The target is a fimbrial protein from Enterobacterales.

Target sequence: MMKTVLKATLITALITGPVLAADGNGKVQLSDLHFATAANGLQQIEGTGTNVSGGPVKTVIVKFNLLQNGAVIGNTAAMAENLEPGQQWKLQAPYDSITNKPDSFKVTELTVFNN

Starting minibinder sequence: SNEEYKNKILEAFDKLLKAFAKPGDEYTVKYYKVEDGKKKEISEEEFDEIIDKIDPDEEPTFAASNYDDSDPISVYAQLPGGKLLKYGVKIN

Here is the predicted structure of the unmutated complex.
Amino acid sequence: MMKTVLKATLITALITGPVLAADGNGKVQLSDLHFATAANGLQQIEGTGTNVSGGPVKTVIVKFNLLQNGAVIGNTAAMAENLEPGQQWKLQAPYDSITNKPDSFKVTELTVFNN
Amino acid sequence: SNEEYKNKILEAFDKLLKAFAKPGDEYTVKYYKVEDGKKKEISEEEFDEIIDKIDPDEEPTFAASNYDDSDPISVYAQLPGGKLLKYGVKIN
Repeated sequence: MMKTVLKATLITALITGPVLAADGNGKVQLSDLHFATAANGLQQIEGTGTNVSGGPVKTVIVKFNLLQNGAVIGNTAAMAENLEPGQQWKLQAPYDSITNKPDSFKVTELTVFNN
Repeated sequence: SNEEYKNKILEAFDKLLKAFAKPGDEYTVKYYKVEDGKKKEISEEEFDEIIDKIDPDEEPTFAASNYDDSDPISVYAQLPGGKLLKYGVKIN
């Protein structure tokens, strides 16, 4: 079912790695970011986030620009809360794509709050 | 419980709105529901009723978007069943 596909995806994410703007001052790493259609049919950016800060993270917000032919046509953000050191979460950033269909995205901000 | 779930949603909305805020921005709160990809403005009372009816066992996903400086900041709760709720708007 889903177990075998997840392992293959992990390998691909390491190769695509460096969106260098997504550093979070070394506190949160993002990997395997890609467009996807969720099981419910909604369009989103998804991937994996990891708390690498060595301490707990209360809130992380990741912002993205949505691009079409190199032009910004919108943005979206995802949030996670209460991450223990080393904890991973599934990042999901849905967007309203009825009139616009982005062909790429760029992480523009990764903000980490300790409270 | 439904009360804890509702508070979790409202706190997430507030955090996301604040993350998009710039110094000097002023906000008003407007309430929407999203059906068939179209947003429809609703009253605060209807918004609260919709939140009160959400299954508390569902885990929401939160997102926000802003297509340009003139558009309101939109904050979403995305539920596993696909229902989207919008909350919050920029005044200026």

All structures here are predicted, and every effect on binding is computed from them rather than measured.

What is your call on the binder mutations A63R, A64G and N66P: keep, cut, or indifferent? Cut; predicted binding worsens. In the starting design these positions share the binder's third strand, where A63 rests on target P94, A64 makes a backbone hydrogen bond with target A77, and the backbone of N66 bonds to target N75. The candidate cannot be placed reliably. Flexible glycine and proline, which lacks an amide hydrogen, may both undermine strand pairing.

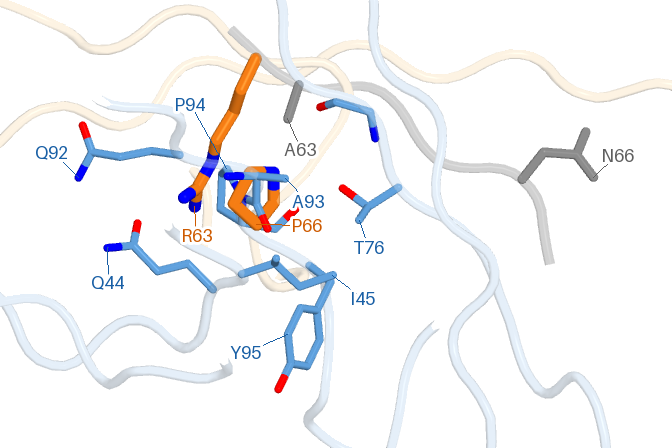
A63R and N66P are shown near target T76, A77 and P94, with old side chains gray, new ones orange and target residues blue. In every panel, a dashed line is a polar contact in that particular model; the discussion ignores those that don't recur across predictions.

Is the variant with A63R, A64L and Q78L worth pursuing for binding? No, it is predicted to bind worse than the start, which remains the working design. Two small alanines beside target P94 and A77 become bulky, while binder Q78, on the fourth strand, had only grazed target N40, Q44 and P94. Crowding is plausible, but there is no dependable model of the complex to confirm it.

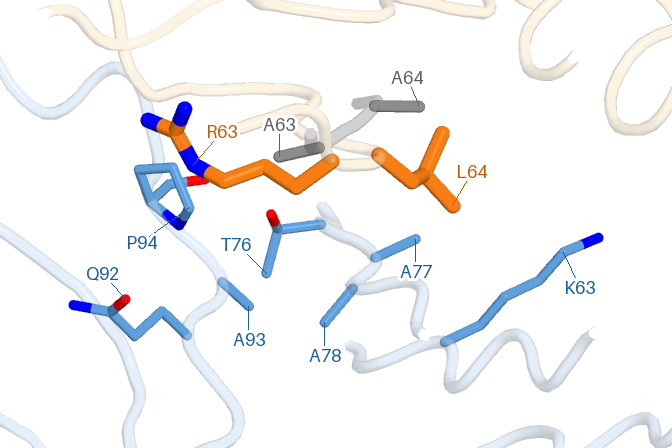
A64L and A63R appear with target T76, A77, A78 and P94.

Are K38R, A64L and Y67F tolerated without loss of predicted affinity? No, computed affinity drops. Binder K38, on the second strand, has no lasting target contact. Loop residue Y67 lies against target I73 and hydrogen-bonds to the backbone of target D96, a bond phenylalanine cannot make. With A64 also changing opposite target A77, and the new binding position uncertain, no single mutation can be blamed.

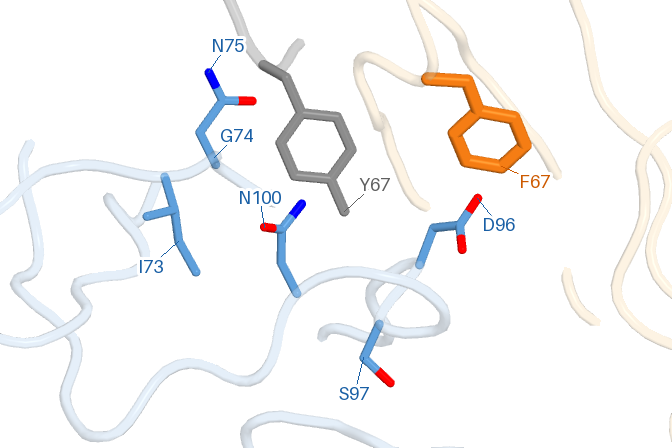
Y67F is shown near target I73, G74 and D96.

How does the candidate with L16N and F62L fare against the working design? It fares worse in the prediction. L16, in the binder's first helix, touches target I61 and M79, and F62 reaches the same methionine from the third strand. The new contacts are unresolved, but a polar asparagine and a smaller leucine would probably cover this hydrophobic patch less well.

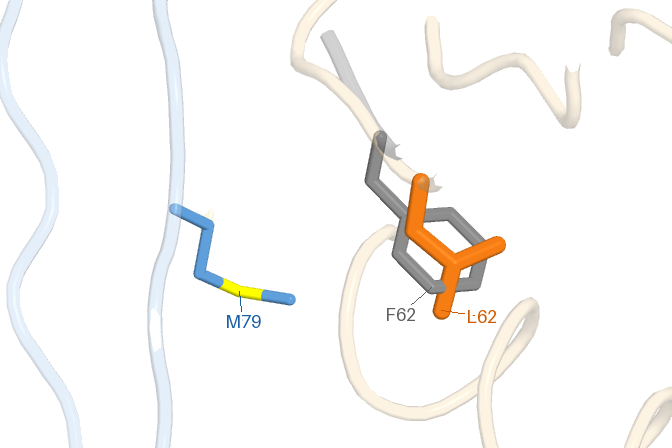
F62L is shown beside target M79.

Would you keep F20Y with S65L, cut them, or be indifferent? Cut them; modelled binding weakens. The binder's helical F20 leans on target K63 and A77, while S65 on the third strand meets target T76. An extra hydroxyl or a bulky leucine may fit poorly here, though the candidate's placement is too uncertain to tell.

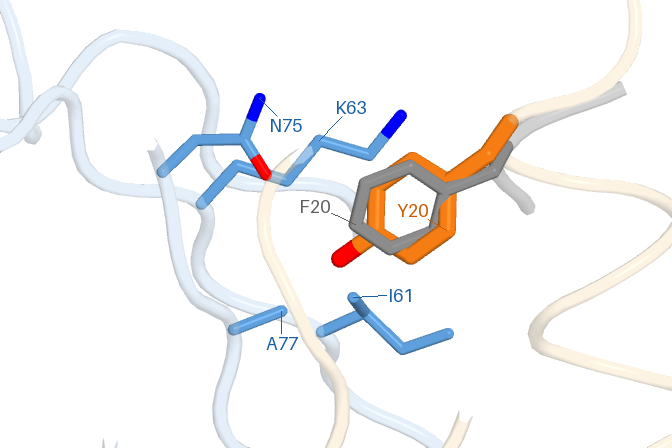
F20Y appears among target I61, K63, N75 and A77.

Does the combination of L16E, A64S and Y76G deserve pursuing? No, it is expected to bind worse, and no clear docking emerges. Glutamate brings a charge to the position facing target I61 and M79, which is probably unfavorable. However, the candidate also alters the alanine paired with target A77 and removes a fourth-strand ring that brushes target D96, so the cause stays open.

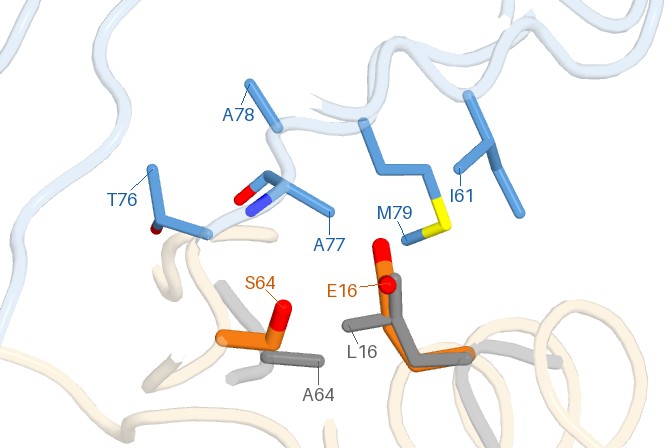
A64S and L16E are drawn with target I61, A77 and M79.

Can the binder take A19V and Y67F without losing predicted affinity? Yes, and computed affinity even improves greatly, making this the working design. In the first helix, A19 touched target I61 and bonded through its backbone to target K63; V19 packs against both. In the loop, F67 gives up tyrosine's hydrogen bond and nestles among target L66, I73, G74, Y95, S97, N100 and P102. Binder D68 also gains contact with target D96.

Better burial of nonpolar surface is a reasonable explanation, although neither mutation is tested alone. The earlier setback with Y67F may have come from its companions.

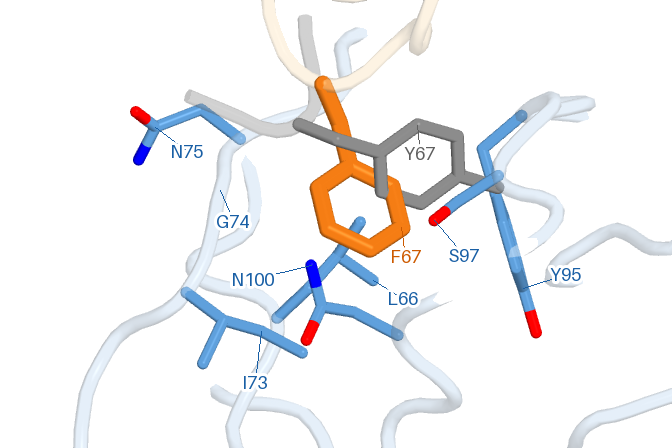
Y67F is shown with target L66, I73, G74 and Y95.

How do A63R, D69G and Y76E compare with this working design? They fare far worse in the prediction. Beforehand, binder A63 touches target A93 and P94, and binder Y76 covers target L42 and P94. Loop residue D69 hydrogen-bonds with target D96, S97 and I98. The candidate has no trustworthy placement; new charges around the target's proline and a looser loop could both contribute.

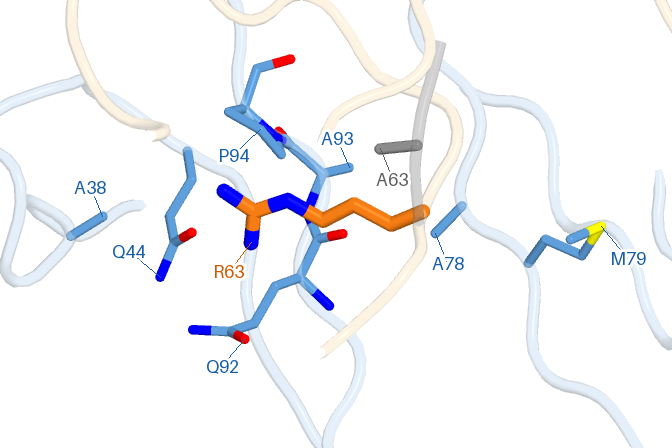
A63R is drawn near target Q92, A93 and P94.

Keep, cut, or indifferent: what do you say to A63I, A64E and L84E? Cut; predicted binding falls sharply. The alanines sit close to target A93, P94, T76 and A77, and L84 on the binder's fifth strand touches target N40. Larger side chains may push the paired strands apart, but the modelling does not settle on a new arrangement.

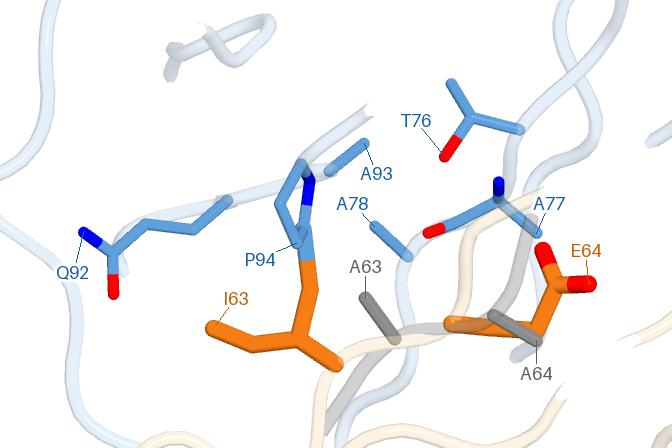
A64E and A63I appear with target T76, A77, A93 and P94.

Is a candidate carrying F20S, A64S and D68Y worth taking further? No, its modelled binding is worse. S64 preserves alanine's backbone bonds, and Y68 trades an unfavorable like-charge neighbor, target D96, for contacts with target I73, G74 and N75. But S20 loses the ring's packing against target N75, T76 and A77. The binder shifts, costing N66 a hydrogen bond to target N75 and F67 its contact with target G74. These losses seem to outweigh the gains.

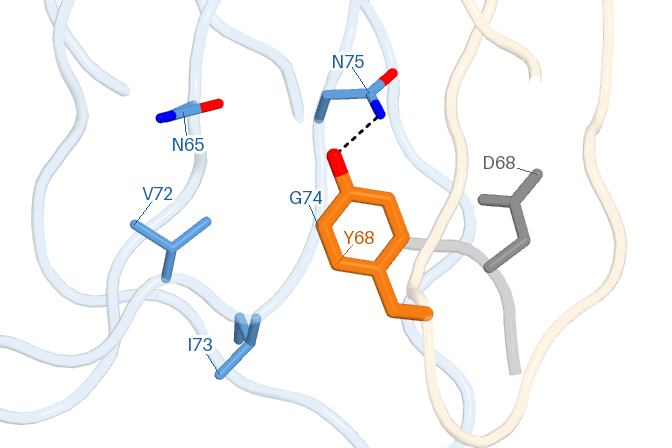
D68Y is shown beside target I73, G74 and N75.

Is predicted affinity preserved with D68G, Y87F and G88F? Yes, it is even computed to rise, and all three are carried forward. G68 gives up aspartate's contacts with target D96, including the close like charge, and forms a backbone hydrogen bond with target I73. As the binder shifts, its A12 meets target M79 and its V34 leaves target L42. Relief of repulsion may help. Positions 87 and 88 on the fifth strand make no consistent target contact before or after, though they could act through the fold.

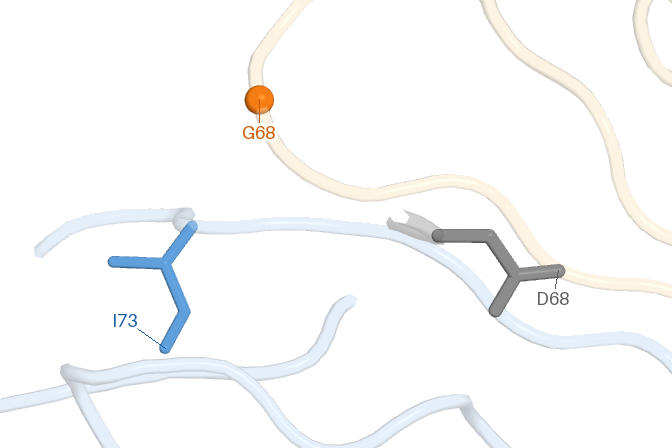
D68G is drawn with target I73.

How do F13L, K15I and N66Q measure up to the working design? They fare much worse in the model. The binder's helical K15 had hydrogen-bonded to target T59 and lain along target M79, whereas I15 only skims target I61 and M79. Q66 keeps the backbone pairing with target N75 but loses asparagine's additional bond to it, and position 13 stays off the interface. The binder moves, breaking the bond from G68 to target I73 while gaining contacts at target L42 and Q92. The lost polar bonds may explain the decline.

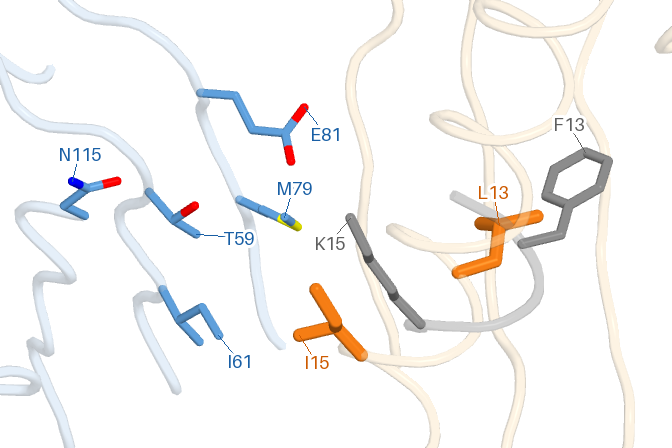
K15I and F13L appear with target T59, I61, M79 and E81.

What is your verdict on K8R, T61S and D71G: keep, cut, or indifferent? Keep; predicted binding improves, and this becomes the working design. In the first helix, R8 just reaches target E81 and N82, where lysine had no regular contact. S61 on the third strand grazes target Q92 as threonine did, and loop position 71 remains out of steady contact. Attraction to target E81 might help, but the contacts do not really explain the gain, especially as binder G68 loses its bond to target I73.

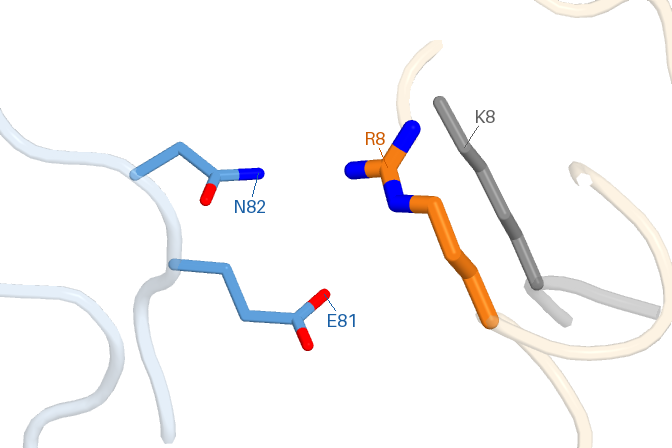
K8R is shown near target E81 and N82.

Are K18D, F20Y and A64V worth pursuing together? No, the candidate is predicted to bind far worse, and its position on the target is uncertain. Binder K18 in the first helix only brushes target L14 and T16. More is probably at stake at binder F20 and A64, which both meet target T76 and A77, where an added hydroxyl or a branched side chain could disturb a close fit.

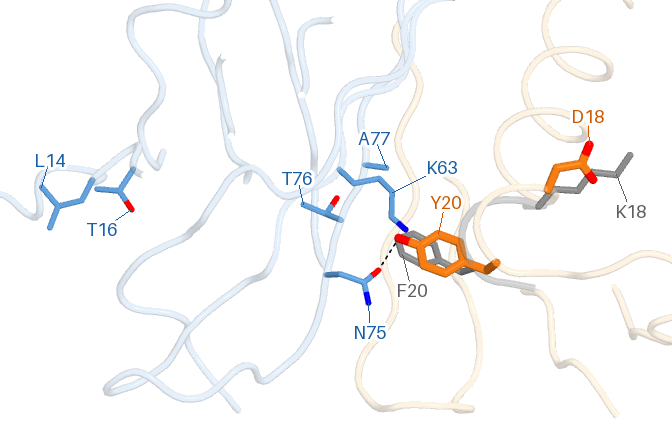
F20Y and K18D are drawn with target L14, T16, K63 and N75.

Does the working design tolerate D14P, K15L and L84K with its predicted affinity intact? No, the computed loss is large. Binder D14 touches target L14, binder K15 engages target T59 and M79, and binder L84 rests on target N40 and L42. No reliable complex results. Proline may disrupt the first helix, leucine cannot supply lysine's side-chain hydrogen bond, and K84 would put a charge beside a target leucine.

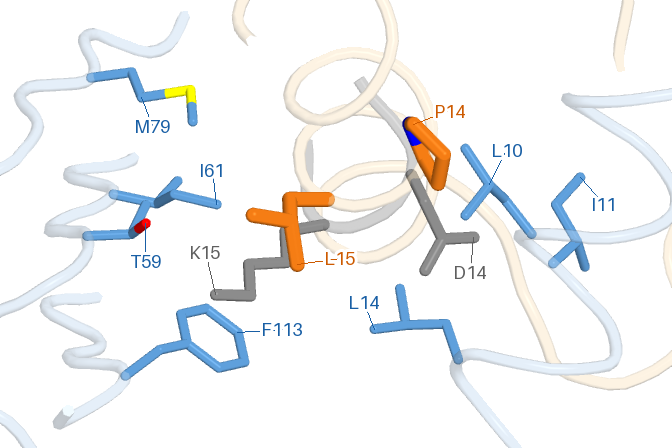
K15L and D14P appear with target L14, T59, I61 and M79.

Could you say briefly how E45D with G68D fares against the working design? It fares far worse in the prediction. Position 45 in the binder's second helix has no stable target contact with either residue. G68 lightly touched target I73 and G74, while the restored aspartate holds no contact. The binder shifts, so that Y76 loses its bond to the backbone of target D96, and binder G37 and K83 replace L84 at target N40 and L42. Glycine may permit a loop shape that aspartate disfavors, though E45D cannot be excluded.

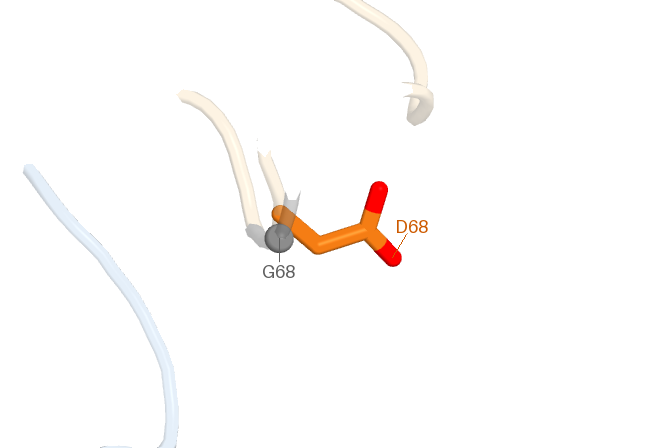
G68D is shown with no target residue near enough to draw.

Should F62P, N66Q and Q78E be kept, cut, or met with indifference? Cut; expected binding worsens greatly. Binder F62 both packs against target M79 and pairs with its backbone, binder N66 pairs with target N75, and binder Q78 hydrogen-bonds to target N40 and Q44. The candidate cannot be docked with confidence. Proline is a likely culprit because it removes both the ring and a backbone donor, but glutamate also lacks glutamine's donor group, and the effects are not separated.

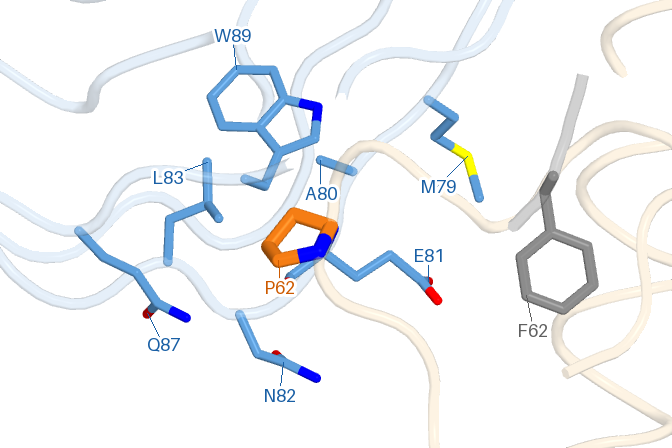
F62P is drawn near target M79, A80 and E81.

The best design overall is the candidate that adds K8R, T61S and D71G to the earlier A19V, Y67F, D68G, Y87F and G88F. It is predicted to bind far better than the start, and its interface is modelled with confidence.

Final sequence: SNEEYKNRILEAFDKLLKVFAKPGDEYTVKYYKVEDGKKKEISEEEFDEIIDKIDPDEEPSFAASNFGDSGPISVYAQLPGGKLLKFFVKIN

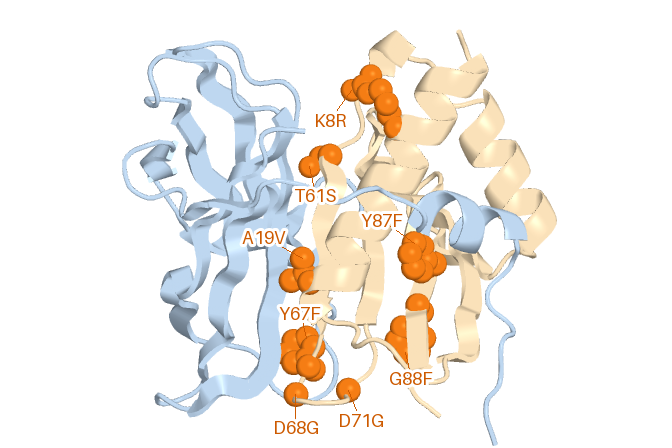
The whole final complex shows the target in pale blue and the binder in pale orange, with side chains that differ from the start as orange spheres.

The predictions favor a binder whose residues 62 to 66 form a strand paired with target M79, A77 and N75, with phenylalanine at 62, small alanines at 63 and 64, serine at 65 and asparagine at 66. Beside it, the binder's hydrophobic L16, V19 and F20 cover the surface around target I61, K63, A77 and M79, while its K15 bonds to target T59. In the following loop, they favor F67 against target L66, I73 and Y95, then glycine at 68. The binder's Y76 and L84 add packing at target L42, its Q78 bonds to target N40 and Q44, and its S74, Y76 and K86 offer polar or positive partners to target D96.

Because the mutations come in groups, these preferences are inferences. The predictions argue against proline in the pairing strand or first helix, bulk or charge at 63 and 64, more polar replacements at 16 and 20, nonpolar ones at 15, charge at 76 or 84, and a return to aspartate at 68.